Designing a minibinder against a HIT family protein

This site poses a mixed chemical problem: isoleucines and aromatic rings lie among histidines and charged groups, so a binder must cover greasy surface without leaving buried polar atoms unpaired. The target is a HIT family protein from Pseudomonadota, and the binder has 74 residues.

Target sequence: MIIIDAQEPDYPGFCRVIWRDHVREMSDLTADEQQRLMALVFTVERALRSHFTPDKINLASFGNQVPHLHWHVIPRFTQDRHFPNPVWATASRDEGYRPRVTSEELRDLINSFME

Starting binder: MDIIKYFKKRGYEALIHPDISLKTGELRYSLYIFKKDDDSDDGIVLNPFAAFLPDEPDEELLKELYKRAKKYLN

Folding the sequences together gives this model.
Amino acid sequence: MIIIDAQEPDYPGFCRVIWRDHVREMSDLTADEQQRLMALVFTVERALRSHFTPDKINLASFGNQVPHLHWHVIPRFTQDRHFPNPVWATASRDEGYRPRVTSEELRDLINSFME
Amino acid sequence: MDIIKYFKKRGYEALIHPDISLKTGELRYSLYIFKKDDDSDDGIVLNPFAAFLPDEPDEELLKELYKRAKKYLN
């Protein structure tokens, strides 16, 4: 499994947690693998909540066009570009709130919550 | 050419998938290139080289992306 910065300009802190092997569905993982994956997702969520104090975290796993299991972990703010809509739906405003963070800062933040 | 295999032969891991630009709504390909230091698949925080492309890269673009990724990751 790996964690990446999605590098979406409108959503600083948007991360993906990616299962590296070619697995289509969560239920194709063993219970232990499912627990390990979700534990990492929740570690990322806690790190983002601690740093950004977002109004919500969105967790989503779609994968219609991608053969790898992955979870989106998205800090949401009431004035972000799409709130209250999902980030893949119609935008609510032309410019949204986007707090500053670098990929390096995001990496260090998440690593501080590992273990 | 298999993009994942191309980078793996050169000491990198690669992920590529179609997605949708959150800014424009247009279809694109997201390419992430990174190093892996061991055989463990356990998650670590990575700062991958990222490229967002309108189409799958051809050989010429793939060579250019390799040069950029190598510079970024080293």

All structures and outcomes here are computed predictions, untested by experiment. Each mutant is made from, and compared with, the best binder so far, called the reference. Edits always refer to the binder.

1. Are Y32W, D41I, V45T and A50Y worth making? Probably not; binding is predicted to fall. In the reference, binder Tyr32 hydrogen-bonds to target Arg16, and binder Asp41 forms a salt bridge with target Arg20. The edits remove that hydroxyl and that charge, but the mutant cannot be placed reliably, so the cause is uncertain.

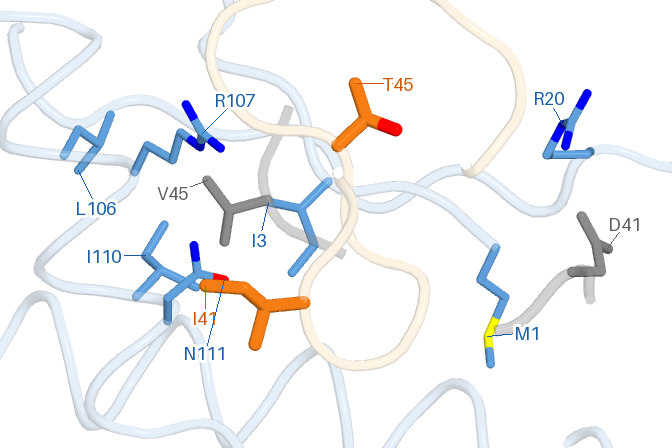
V45T and D41I, laid onto the earlier pose near target Met1, Ile3 and Arg20, with old side chains gray, new ones orange and target residues blue. These views use one predicted model apiece and draw its polar contacts as dashes; the text counts only contacts that most of the models share.

2. With L15I, P18A, K23R and S30N, would the binder lose grip? No, its predicted grip tightens, and this mutant becomes the reference. Binder Lys23 made a backbone hydrogen bond to target Arg81; arginine instead forms salt bridges with target Asp10 and Glu95, plausibly helped by its broad charged tip, despite positive neighbours. Binder residue 15 moves from target Ile18 to Ile2, and residue 18 leaves target Gln65. The whole pose shifts, so no edit earns sole credit.

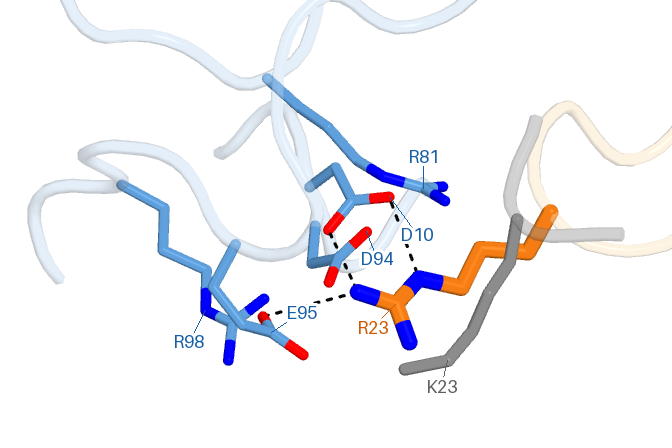
K23R with target Asp10, Arg81, Glu95 and Arg98.

3. Is the combination L22F, R28N, D41Q and G43E favourable or unfavourable? Unfavourable, as modelled. Binder Leu22 nestles among target Tyr11, Phe14, Val87 and Trp88; phenylalanine loses Tyr11, perhaps because a rigid ring fits less well. Binder Asn28 gives up arginine's salt bridge to target Glu8, and binder Glu43 loses glycine's backbone bond to target Met1.

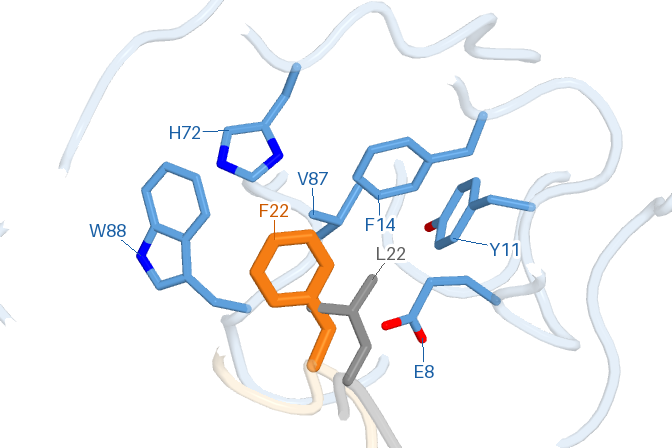
L22F with target Tyr11, Phe14, Val87 and Trp88.

4. Do N30P, F34L, V45L and L46N help, hurt or make no difference? They hurt predicted binding. Binder Leu46 lay against target Ile3, Arg107, Ile110 and Asn111, whereas polar asparagine keeps only Asn111. Binder residue 45 loses its backbone bond to target Ile3, and residue 34 no longer reaches target Arg20.

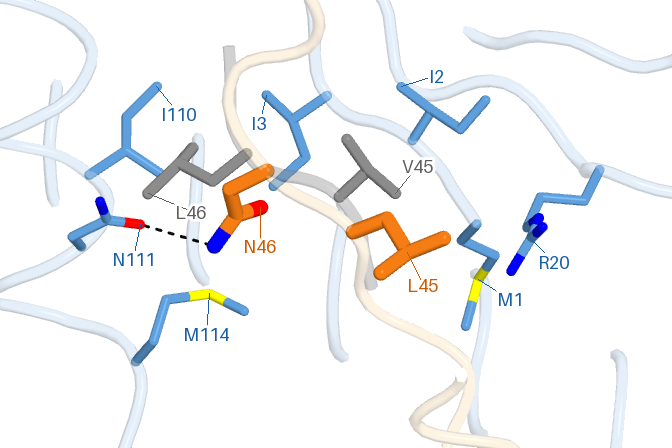
L46N and V45L with target Ile2, Ile3, Ile110 and Asn111.

5. Do D19V, R23A, G43F and I44L raise, lower or preserve binding? They are predicted to lower it sharply. No dependable pose emerges, but valine and alanine cannot replace the salt bridges from binder Asp19 to target Arg16 and from binder Arg23 to target Asp10 and Glu95, which may contribute.

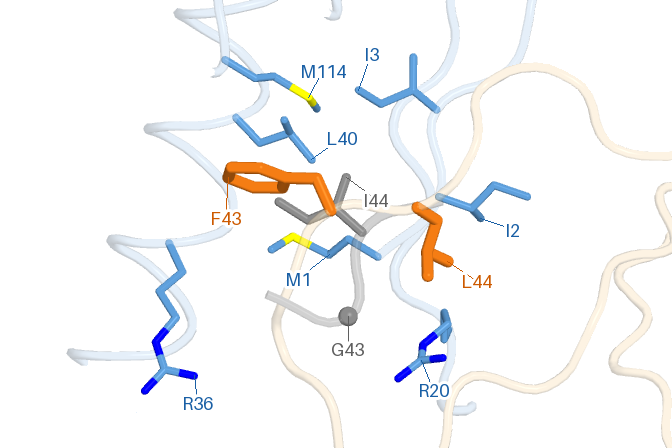
I44L and G43F with target Met1, Leu40 and Met114.

6. Do H17L and I20P leave binding unchanged? No, predicted binding goes up, making this the new reference. Binder Leu17 keeps histidine's contacts with target Ile18 and His70 and adds His68. Binder residue 20 trades target Gln65 for Trp88, an aromatic partner well suited to proline's ring. Binder Ile15 also gains target Ile18, Arg20 and His68, suggesting that the pair seats this strand more snugly.

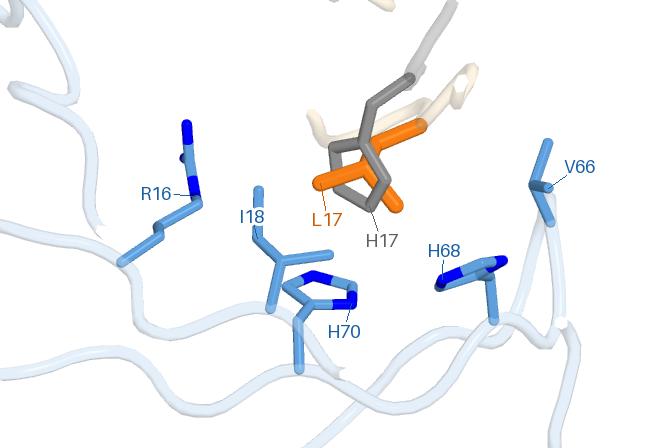
H17L with target Ile18, His68 and His70.

7. Would D19M with F34Y be worthwhile? Probably not; weaker binding is expected. Binder Asp19 had a salt bridge to target Arg16 and a hydrogen bond to target His70. Methionine merely rests against them and target His72, probably a poor exchange in so polar a spot. Binder Tyr34 keeps phenylalanine's partners, while binder Pro20 loses target Trp88.

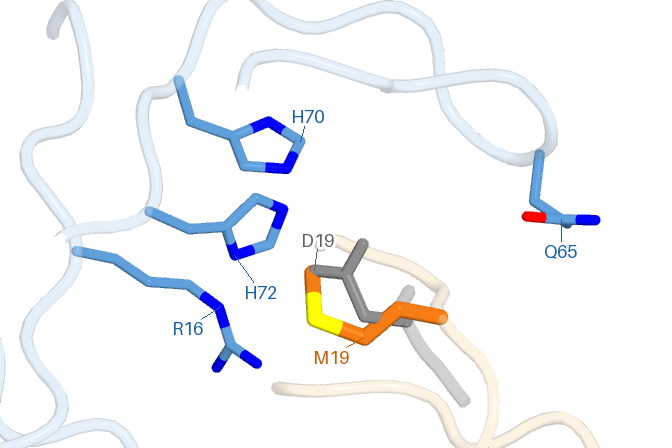
D19M with target Arg16, His70 and His72.

8. Would P20Q and L46I loosen the binder's hold? Yes, its modelled hold loosens greatly. Binder Gln20 abandons proline's contact with target Trp88. Binder Ile46, branched nearer the backbone than leucine, keeps target Ile3 and Arg107 but loses Asn111 and Met114. Either edit could be responsible.

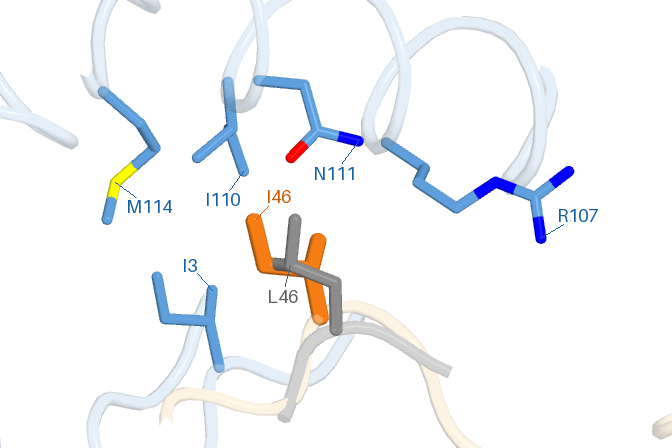
L46I with target Ile3, Arg107, Asn111 and Met114.

9. Are R28E, D37E, L46N and F52I favourable or unfavourable together? Neither; the prediction looks neutral, and the reference stays. Binder residue 28 loses its salt bridge to target Glu8, residue 46 most of its packing, and residue 52 its contact with target Gln7. Binder Tyr29 gains target Val66, but the contacts do not really explain why such losses are tolerated.

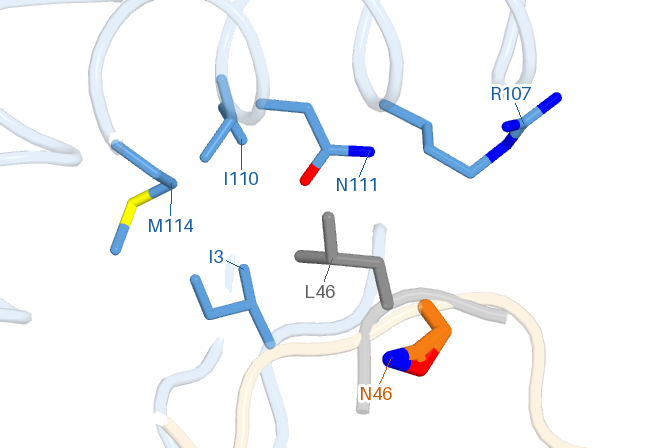
L46N with target Ile3, Arg107, Asn111 and Met114.

10. How do L17F, D19Y, L22F and R23E rate: helpful, harmful or neutral? Very harmful to predicted binding. Reversing the charge of binder Arg23 ends its pairing with target Asp10 and Glu95. Binder Tyr19 loses aspartate's polar bonds, and binder Phe22 lacks leucine's contacts with target Tyr11 and Trp88. Binder Phe17 adds target Val66, but the pose shifts, possibly to accommodate the new rings.

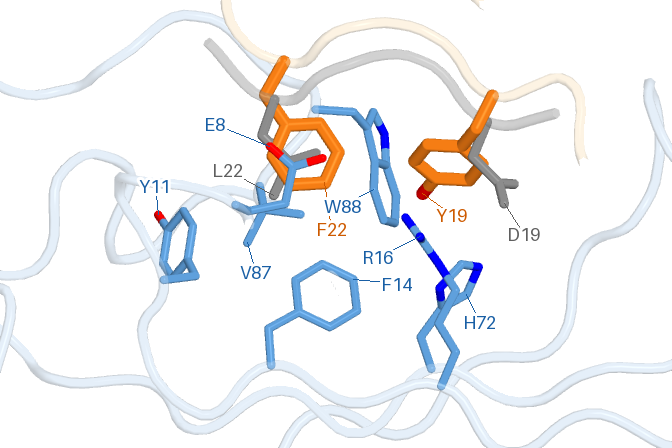
L22F and D19Y with target Tyr11, Arg16, His72 and Trp88.

11. Is binding raised, lowered or preserved by L17Q, A18L, K36S and L46I? Greatly lowered, by prediction. Binder Gln17 touches target Val66 in place of leucine's partners Ile18, His68 and His70, suggesting that this patch prefers a nonpolar side chain. Binder Leu18 adds target Gln65, but binder Ile46 loses target Ile3 and Met114.

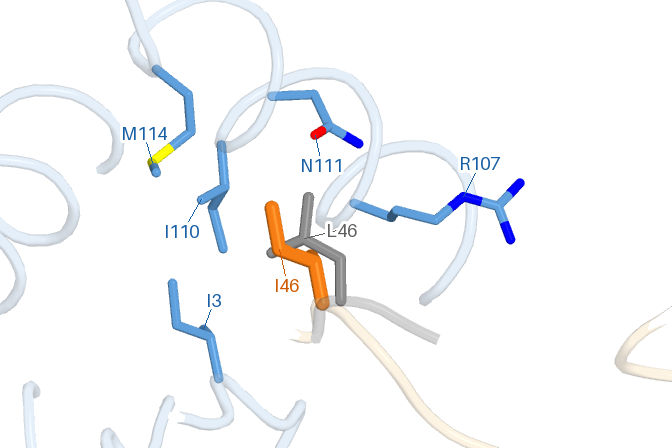
L46I with target Ile3, Arg107, Ile110 and Met114.

12. Does binding stay the same with I15L, R28Q, F34W and G43M? No, computed binding goes down. Binder residue 15 loses target Ile2 and Arg20, so the position of its branch may matter. Binder Trp34 also loses target Arg20, and neutral binder Gln28 only grazes target Glu8.

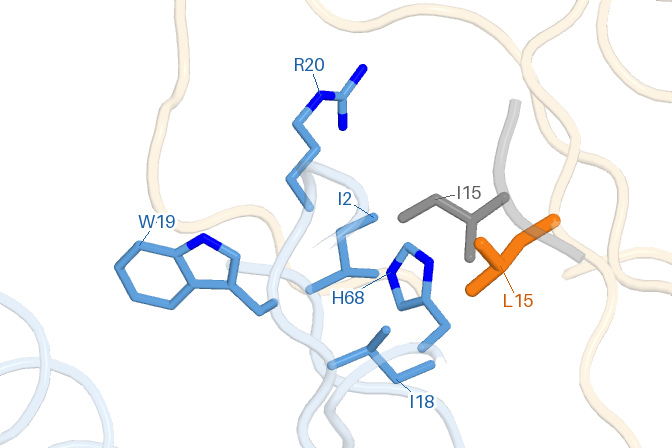
I15L with target Ile2, Ile18, Arg20 and His68.

13. Is it worth trying D19E, S21D, D37W and L46G? Probably, yes. A large gain in binding is predicted, and this mutant becomes the reference. Binder Trp37 covers target Ile2 and Arg20, where aspartate hardly made contact. Binder Glu19 keeps the hydrogen bond to target His70 and meets His72, but drops the Arg16 salt bridge. Binder Gly46 exchanges leucine's packing for a backbone bond to target Ile3, while binder Val45 now fills much of leucine's old place, suggesting that the loop slides by a residue. No edit's share is isolated.

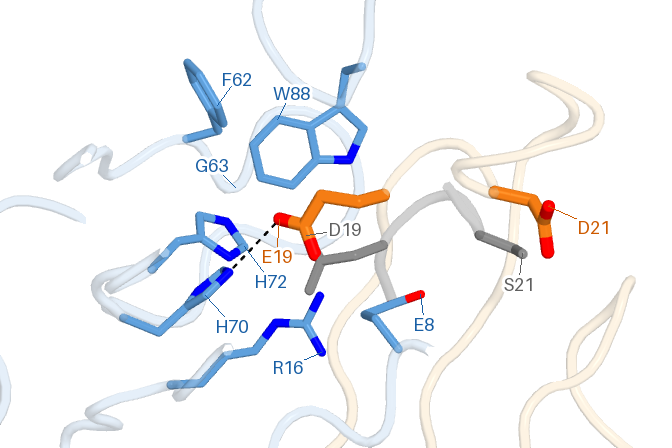
D19E and S21D with target Glu8, Arg16, His70 and His72.

14. Would a mutant carrying A18P, N30S, W37D and F52W lose grip? Yes, its predicted grip loosens greatly. Restoring binder Asp37 removes the packing on target Ile2 and Arg20, and binder Leu17 loses target Ile18 and His68, perhaps because the adjacent proline distorts its strand. Binder Trp52 adds target Glu8 and Pro9 without rescuing the mutant.

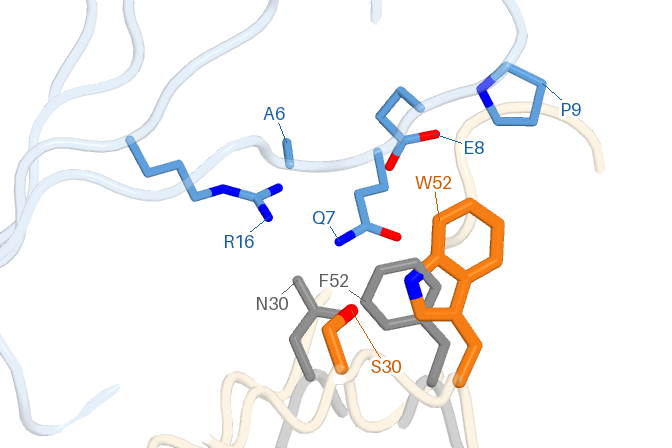
F52W and N30S with target Gln7, Glu8, Pro9 and Arg16.

15. Is E19Y with F52N favourable or unfavourable? Strongly unfavourable, as computed. Binder Tyr19 keeps glutamate's partners and adds target Arg16, yet binder Ile15 and Leu17 both lose target His68, so the ring may push their strand aside. Binder Asn52 only brushes target Gln7, where phenylalanine had packed.

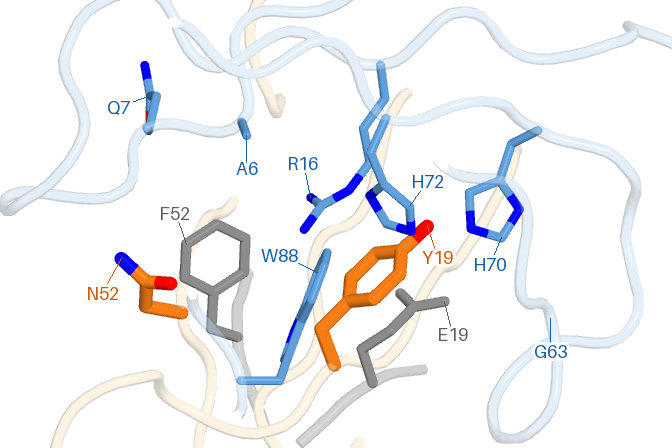
E19Y and F52N with target Gln7, Arg16, His70 and His72.

16. Do I16Q, F34H, I44F and V45K help, hurt or do neither? They hurt predicted binding badly. Binder Lys45 leaves valine's place by target Ile3 and Ile110, where greasy surface and target Arg107 would plausibly disfavour a positive charge. Binder Phe44 moves toward that patch, losing the backbone bonds to target Met1 and Ile3. Binder His34 gives up phenylalanine's packing on target Ile2 and Ile4.

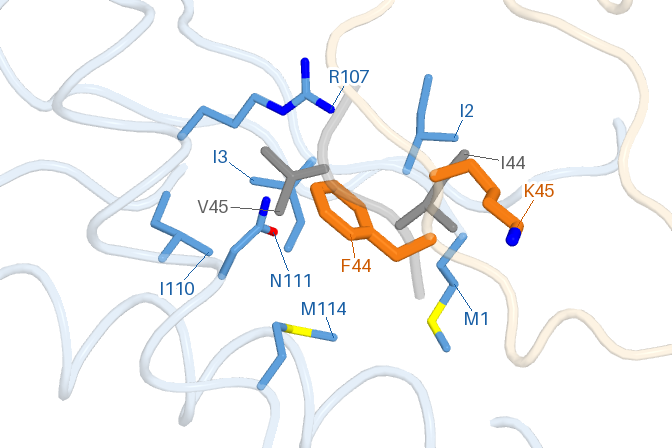
I44F and V45K with target Ile3, Arg107, Ile110 and Met114.

17. Do G43Y and I44M raise, lower or preserve binding? They lower it in the prediction. Binder Met44 keeps isoleucine's contacts, while binder Tyr43 swaps glycine's backbone bond to target Met1 for packing on target Met1, Leu40 and Met114. Binder Asn47 loses target Arg107, hinting that the added bulk disturbs the loop.

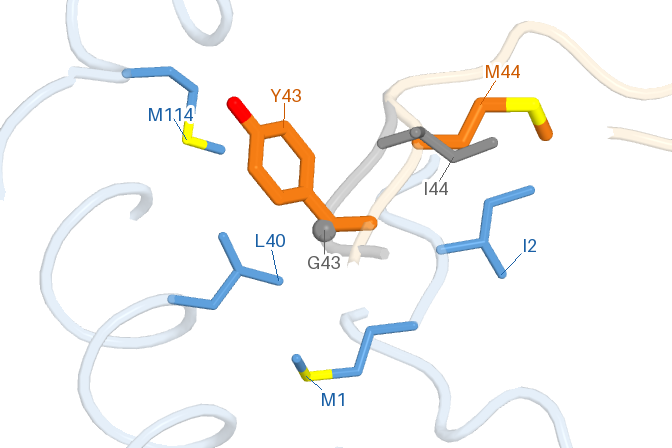
I44M and G43Y with target Met1, Ile2, Leu40 and Met114.

The best design is mutant 13, predicted to bind far better than the start, with a confidently modelled interface. It carries L15I, H17L, P18A, D19E, I20P, S21D, K23R, S30N, D37W and L46G.

Final binder: MDIIKYFKKRGYEAIILAEPDLRTGELRYNLYIFKKWDDSDDGIVGNPFAAFLPDEPDEELLKELYKRAKKYLN

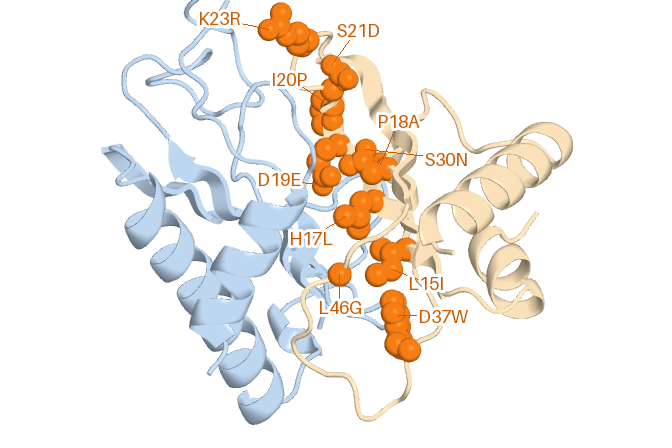
The final complex, with the target pale blue, the binder pale orange and side chains that differ from the start as orange spheres.

What does this target want from a binder? Since edits came in groups, preferences at single positions are inferences. Along the binder's first strand and the following loop, the predictions favour aliphatic Ile15 and Leu17 against target Ile18 and His68, an acidic residue 19 bonded to target His70, Pro20 and Leu22 against target Trp88, and Arg23 facing target Asp10 and Glu95.

At the target's N-terminal strand, they favour aromatic binder residues 32, 34 and 37, backbone pairing through binder Gly43, Ile44 and Gly46, and nonpolar binder Val45 beside target Ile3 and Ile110. Binder Arg28 pairs with target Glu8 but seems dispensable in at least one combination.

The predictions disfavour binders with methionine, valine or tyrosine at 19, phenylalanine at 22, glutamine at 17 or 20, no positive charge at 23, a large side chain at 43, or lysine at 45.